# Single replacements in a minibinder against archaeal ribosomal protein S24e

The target was S24e, a protein of the archaeal 30S ribosomal subunit. Its modelled binding site comprised a leucine-bearing loop, nearby basic strand residues, and a largely helical stretch of mixed acidic and nonpolar character.

Target sequence: MQVIDRKDNPLLNRVEIRFVWDHPNSPTPDLSQMVSAAAKAEPGSKEELIFIKNVSTRFGMPRTTGLALVYSTEEASSIEPDFIVERHKKVRGDDSVADGEGGDE

Starting sequence of the 84-residue minibinder: SRRMRRRRILKRARKLLAILFRRLDAKFGKGTAIVRRIKRRLRRAFYRKADRALNNEPDKSDDQLGDQVIDYLAGLYERIVAAQ

This is the structural model for those sequences.
């Protein structure tokens, strides 16, 4: 993932990262891969607060562009559309933590 | 359908408006004349921008238009607060 532009938006409590992803001889990156790469590009971020939007891949070109919104708090991320939030929840595995604590008694 | 679109656009942008109102309360004091005046201005701009966005670019999605209203309100808030 190559960062084209990084804008800190303190009012909205988010960082706005415009990126390009070159993937010669590889499939288009999925949402999970783009979230992980954005997290790596923004130290101290939480993957559950990263939202990928405006993903575009040109036909015949192994290059994908997009926007990563990195929120500081869950409250700040509440301005995102519900379908975006749900899409990312499904990809994150819904924070499915194994029931390692699952000693119910 | 356009009435439902307006409602959806406003619903998302209203979440931002609530955040901005809480910030105004914290910065200038809840219930003060300054805060009431700024809230009124932001609320008026919120409705006006949503209507303009729908009128000017009806082919864009509700989420795209909602993002425009959100960005506009954030910018307006910063300009108003900086002028205080």
């Amino acid at each position: 993932m190559q960062v084209i532009d990084r804008k800190d938006n303190p009012l909205l409590n988010r960082v706005e990262i415009r990126f390009v992803w070159d993937h010669p001889n590889s499939p288009t990156p999925d949402l999970s891969q783009m979230v992980s790469a954005a997290a790596k590009a923004e130290p101290g971020s939480k993957e559950e607060l990263i939202f990928i939007k405006n993903v575009s891949t040109r036909f015949g070109m192994p290059r994908t562009t997009g926007l990563a919104l990195v929120y500081s708090t869950e409250e700040a991320s509440s301005i995102e559309p519900d379908f975006i939030v749900e899409r990312h929840k499904k990809v994150r595995g819904d924070d499915s933590v194994a029931d390692g604590e699952g000693g119910d008694e | 359908s356009r009435r439902m679109r307006r409602r959806r656009i406003l619903k998302r942008a209203r979440k931002l408006l609530a955040i901005l109102f809480r910030r105004l309360d914290a910065k200038f004091g809840k219930g003060t004349a300054i805060v009431r005046r700024i809230k009124r201005r932001l609320r008026r701009a919120f409705y006006r921008k949503a209507d303009r966005a729908l009128n000017n670019e009806p082919d864009k999605s509700d989420d795209q238009l909602g993002d425009q209203v959100i960005d506009y309100l954030a910018g307006l808030y910063e300009r108003i607060v900086a002028a205080q």

Helices 1 and 3 of the binder faced the target's loop at Leu11 and Leu12, its strand residues Asn13, Arg14 and Lys53, and its segment from Glu75 to Phe83. All structures and effects were computational predictions, and none was confirmed by experiment. Each step made one replacement in the incumbent, the best design up to that point, and was judged against it.

## Step 1: Arg23→Leu

Binder Arg23, on helix 1, lay against target Leu11 and hydrogen-bonded to its backbone and to target Asn13. Replacement with leucine was predicted to be harmless but no improvement, so the starting design remained the incumbent. Leucine lost the hydrogen bonds and only grazed Leu11; the contacts did not explain why this was tolerated.

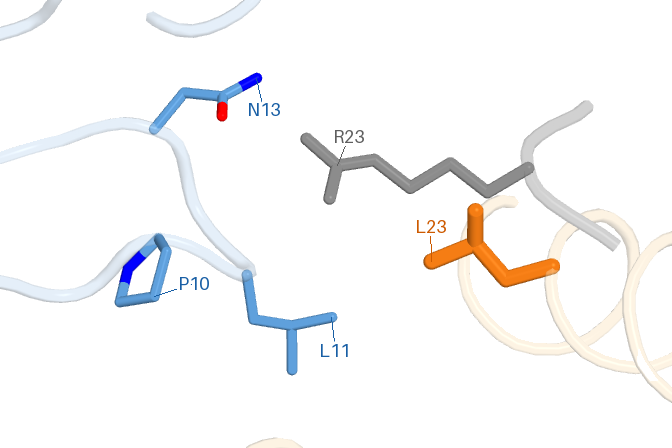
Arg23→Leu near target Pro10, Leu11 and Asn13, with the old side chain in gray, the new one in orange and target residues in blue. These views use one predicted model apiece and draw its polar contacts as dashes; a bond that most other predictions lack is treated as absent in the text.

## Step 2: Leu20→Phe

Leu20, on binder helix 1, rested against target Leu11. Phenylalanine gave a large predicted gain and was carried forward. The ring itself hardly reached Leu11, but binder Arg12 and Ile19 gained packing against target Ile79 and Glu75, respectively, while binder Lys15 and Arg23 lost theirs against Ile79 and Leu11. The larger side chain may have acted indirectly, by adjusting how helix 1 sat on the target.

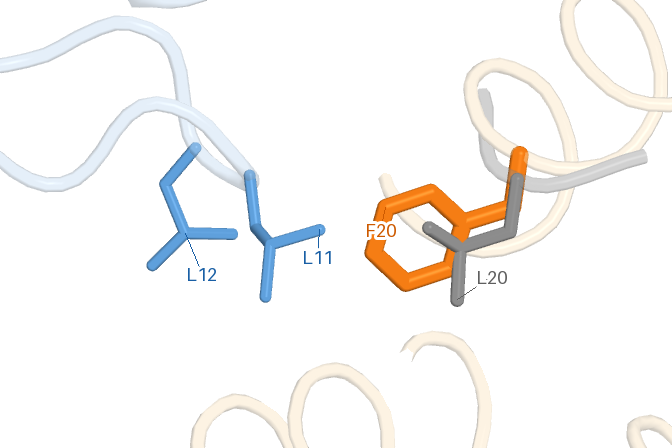
Leu20→Phe beside target Leu11 and Leu12.

## Step 3: Arg23→Val

In the new incumbent, binder Arg23 still hydrogen-bonded to target Asn13 and the Leu11 backbone. The valine variant was expected to be a weaker binder. Valine made no persistent target contact, suggesting that arginine's reach and polar tip mattered once Phe20 was present.

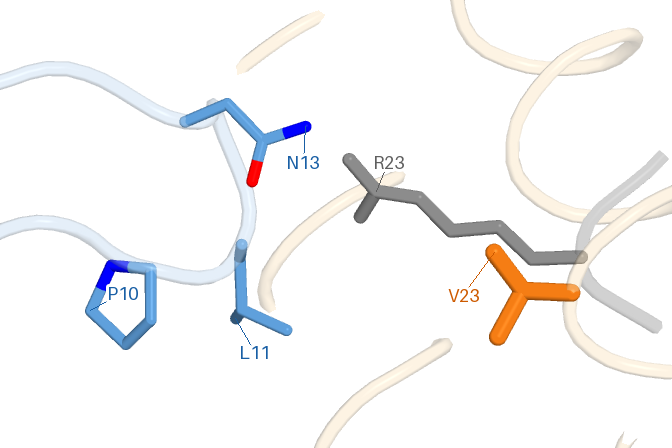
Arg23→Val with target Pro10, Leu11 and Asn13.

## Step 4: Asp67→Trp

Asp67, on binder helix 3, formed a salt bridge with target Lys53. Tryptophan here produced a large predicted loss. The binder could no longer be placed reliably, plausibly because a bulky neutral ring had replaced the lysine's charge partner.

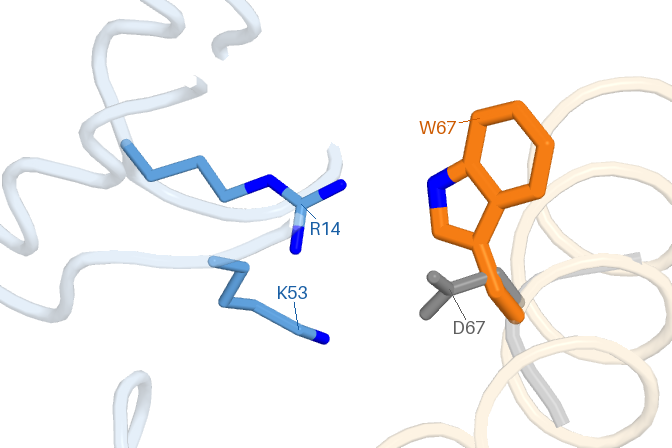
Asp67→Trp laid onto the earlier design's pose, with target Arg14 and Lys53.

## Step 5: Arg23→Trp

Tryptophan replaced binder Arg23, the hydrogen-bond partner of target Asn13 and the Leu11 backbone. This was predicted to be very harmful. No dependable binding arrangement emerged; the rigid indole probably could neither reproduce those bonds nor fit easily beside the loop.

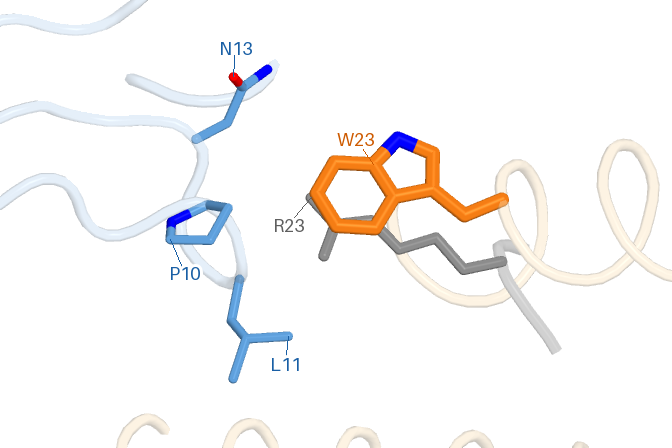
Arg23→Trp next to target Pro10, Leu11 and Asn13.

## Step 6: Glu78→Ile

Glu78, on binder helix 3, leaned against target Leu11. With isoleucine, the design was expected to be a much weaker binder. Its position on the target became uncertain. Although a nonpolar residue might seem a natural partner for leucine, branching close to the backbone may have fitted poorly here.

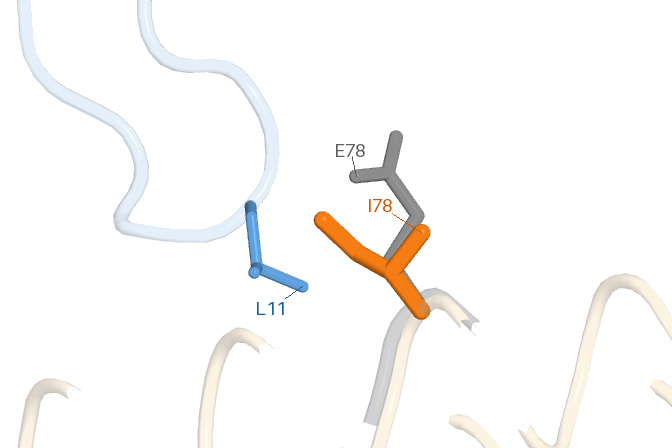
Glu78→Ile beside target Leu11.

## Step 7: Arg12→Ala

Arg12, on binder helix 1, hydrogen-bonded to the backbone of target Ile79 and packed against Ile79 and Pro81, while lying near the like charge of target Lys53. Shortening it to alanine brought a large predicted loss. The complex had no well-defined geometry, suggesting that the hydrogen bond and packing outweighed any repulsion from the lysine.

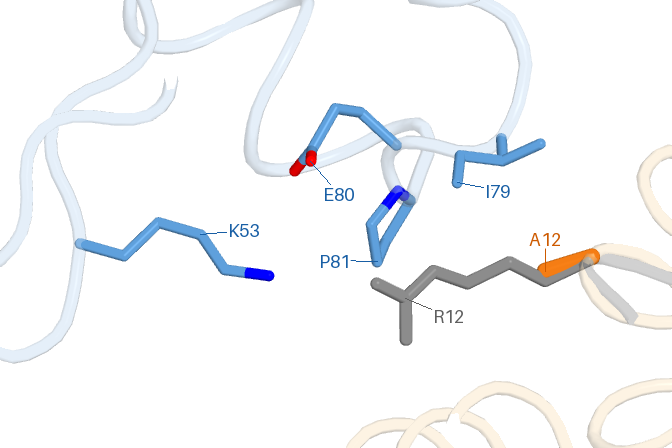
Arg12→Ala among target Lys53, Ile79, Glu80 and Pro81.

## Step 8: Arg23→Leu

Leucine again replaced binder Arg23, which hydrogen-bonded to target Leu11 and Asn13, now in the Phe20 background. The result was a predicted loss. Leucine only brushed Leu11, and new packing of binder Phe20 against that residue apparently did not compensate. Comparison with step 1 showed that the cost of a replacement could depend on a neighbor one helical turn away.

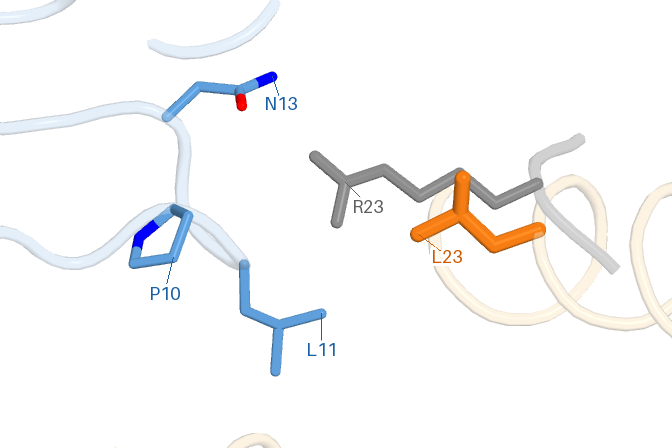
Arg23→Leu alongside target Pro10, Leu11 and Asn13.

## Step 9: Tyr77→His

Tyr77, on binder helix 3, packed against target Leu11. Histidine was predicted to be strongly harmful. It kept no lasting contact with the target, probably because its smaller, more polar ring could not cover the leucine as tyrosine had.

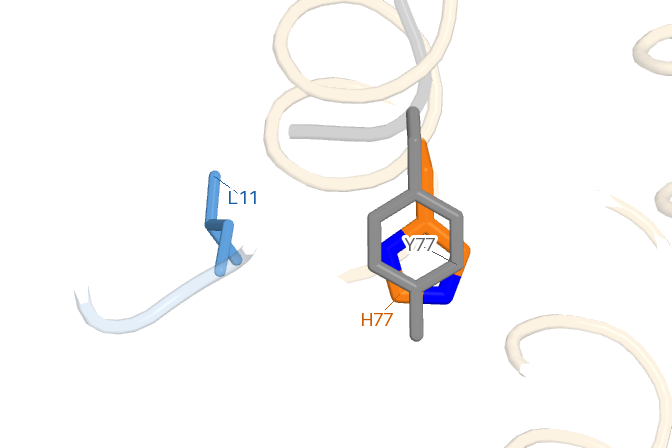
Tyr77→His with target Leu11.

## Step 10: Gln64→Ala

Gln64, on binder helix 3, had no consistent contact with the target. Alanine was predicted to be helpful, and this variant became the incumbent. The new residue likewise made no regular contact, leaving the gain without a direct explanation. Alanine's strong helical preference may have steadied the helix bearing binder Asp63 and Asp67.

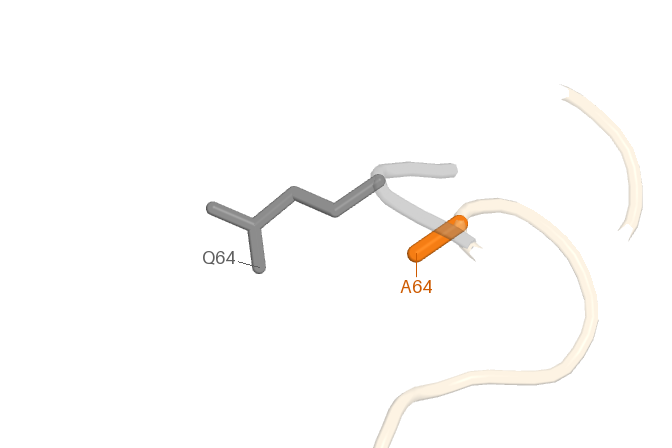
Gln64→Ala, with no target residue close enough to be drawn.

## Step 11: Ala74→Gln

Ala74, on binder helix 3, set its methyl group against target Leu11. Glutamine led to a large predicted loss. It touched both Leu11 and Leu12, while binder Phe20 and Arg23 gained packing on Leu11 and Arg23 hydrogen-bonded to the backbone of target Pro10. However, binder Ile70 lost contact with target Leu12 and Ile79. The longer side chain may have wedged helix 3 away from packing worth more than the added contacts.

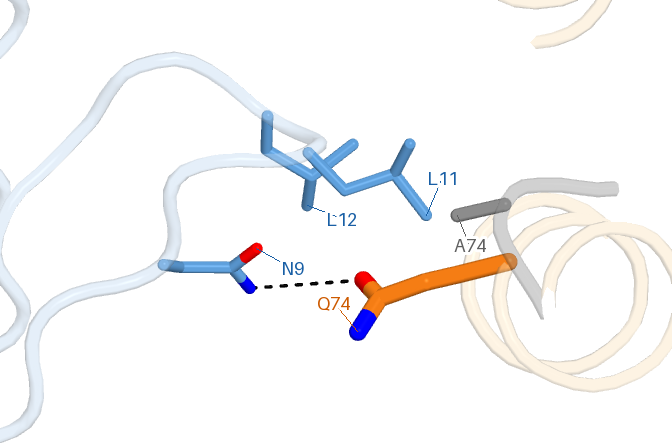
Ala74→Gln near target Asn9, Leu11 and Leu12.

## Step 12: Glu78→Ile

Binder Glu78, still against target Leu11, was replaced with isoleucine in the incumbent carrying Ala64. As in step 6, the predicted loss was large. Again no reliable placement was found, so the apparent mismatch persisted in both backgrounds.

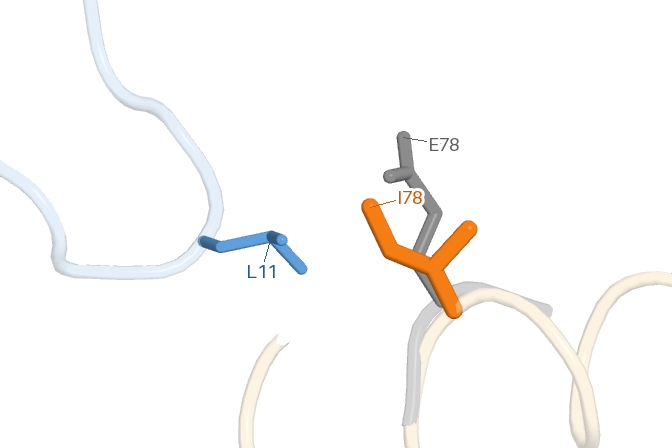
Glu78→Ile next to target Leu11.

## Step 13: Ala74→Met

Methionine took the place of binder Ala74 at its contact with target Leu11. This variant was expected to be a far weaker binder. Its binding mode was unresolved. Since polar glutamine and nonpolar methionine both fared badly, size was the likely constraint.

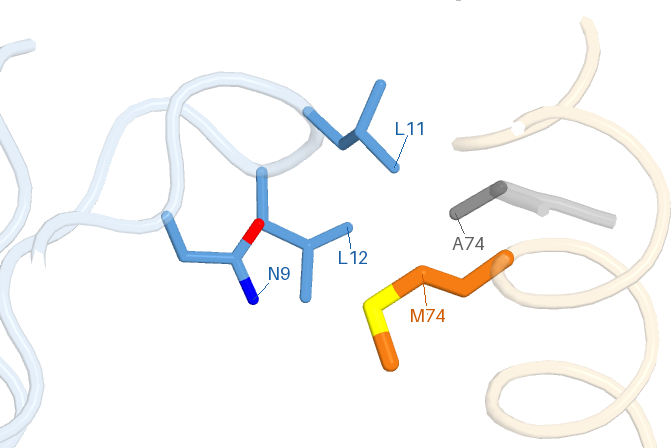
Ala74→Met with target Asn9, Leu11 and Leu12.

## Step 14: Glu78→Asp

Binder Glu78, in contact with target Leu11, was shortened to aspartate. The replacement was predicted to be neutral and was not carried forward. Aspartate preserved the contact, which, together with the isoleucine results, suggested that acidic or polar character mattered more than exact length.

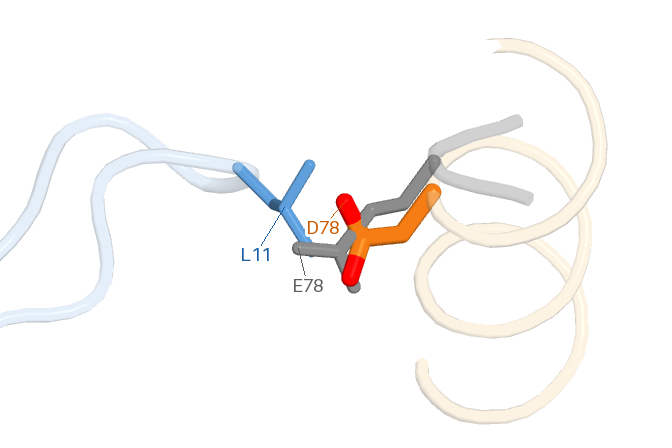
Glu78→Asp beside target Leu11.

## Step 15: Phe46→Met

Phe46 lay on binder helix 2 and made no sustained target contact. Methionine yielded a predicted gain and entered the incumbent. It too stayed off the interface, but elsewhere binder Leu16 gained packing on target Ile79, binder Asp63 met target Phe83, and the salt bridge from binder Asp67 to target Lys53, absent in the preceding incumbent, returned. Binder Arg12 lost its packing on Ile79. Repacking within the binder may have repositioned the two contact helices.

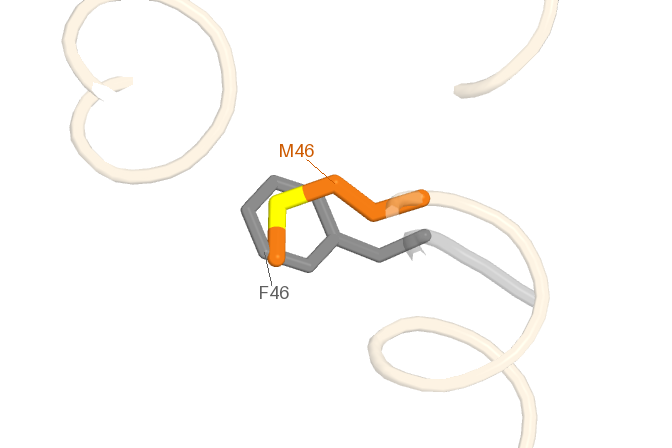
Phe46→Met, with no target residue near enough to show.

## Step 16: Arg12→Trp

Binder Arg12 now lay against target Glu80 and Pro81, still near Lys53 and hydrogen-bonded to the Ile79 backbone. Tryptophan was predicted to be highly harmful. The variant had no trustworthy orientation on the target. Neither a small nor a bulky substitute had served, pointing to a need for arginine's flexible reach and hydrogen-bonding tip.

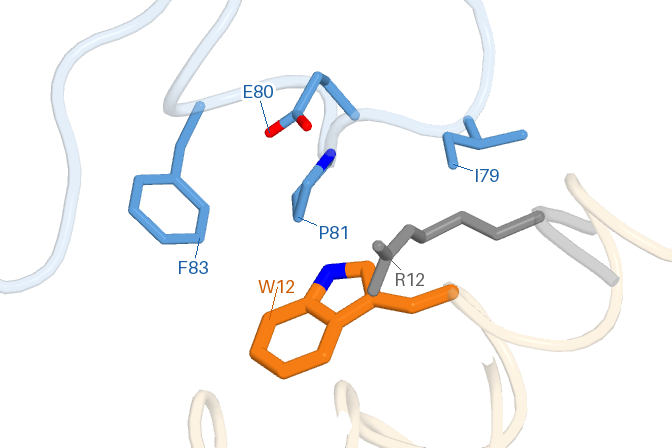
Arg12→Trp among target Ile79, Glu80, Pro81 and Phe83.

## Step 17: Lys15→Arg

Lys15, on binder helix 1, rested on target Ser78. Arginine left predicted binding about unchanged, and the incumbent kept lysine. The new side chain retained the packing and added a hydrogen bond to the Ser78 backbone and a salt bridge to target Asp82. Such polar contacts compete with water, which may explain their lack of net benefit.

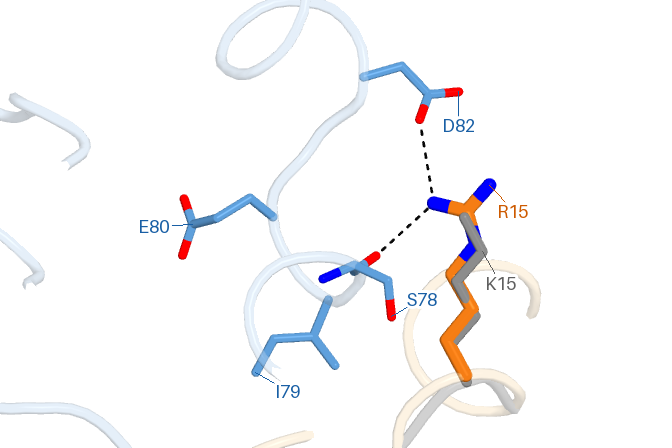
Lys15→Arg with target Ser78, Ile79, Glu80 and Asp82.

## Step 18: Leu16→Tyr

Leu16, on binder helix 1, contacted target Leu12 and Ile79. A large predicted loss followed its replacement with tyrosine. No credible docked arrangement remained, probably because the larger, hydroxyl-bearing ring did not fit this nonpolar patch.

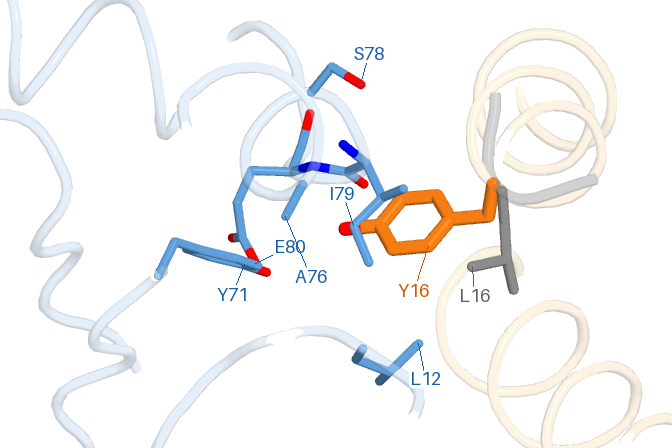
Leu16→Tyr laid onto the earlier design's pose, with target residues including Leu12, Ala76 and Ile79.

## The final design and what the target favored

The best design carried Leu20→Phe, Gln64→Ala and Phe46→Met. It was expected to be a much stronger binder than the start, and its interface was modelled with confidence.

Final sequence: SRRMRRRRILKRARKLLAIFFRRLDAKFGKGTAIVRRIKRRLRRAMYRKADRALNNEPDKSDDALGDQVIDYLAGLYERIVAAQ

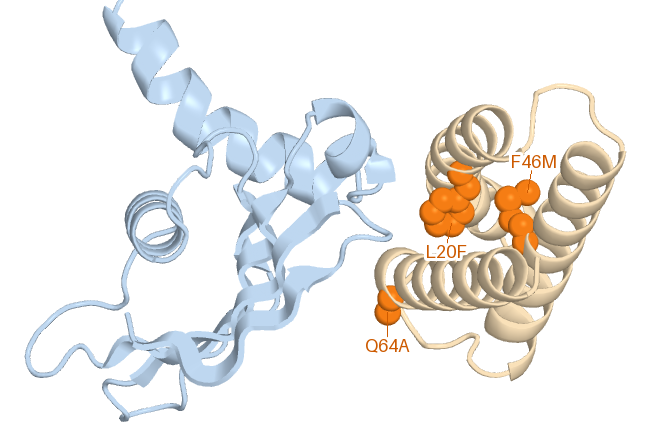
The final complex, with the target in pale blue, the binder in pale orange and side chains differing from the start as orange spheres.

The predictions favored a closely fitted nonpolar center. Aliphatic binder residues Leu16 and Ile70 covered target Leu12 and Ile79, while target Leu11 was met by the binder's small Ala74, aromatic Tyr77 and either glutamate or aspartate at position 78.

Around that center, they favored binder arginines at positions 12 and 23, which hydrogen-bonded to the target backbone, Asp67 opposite target Lys53, and either lysine or arginine at position 15. Further contacts, never varied, joined binder Lys11 to target Asp82, binder Ile19 and Arg22 to target Glu75, and binder Asp63 to target Pro81 and Phe83.

The predictions disfavored added bulk at binder positions 16, 67 and 74, histidine at 77, isoleucine at 78, and removal of Arg12 or, with Phe20 present, Arg23. Extra contacts alone did not ensure a predicted gain. The favored replacements, Phe20, Met46 and Ala64, touched the target little or not at all, and probably helped by supporting or positioning the helices that did.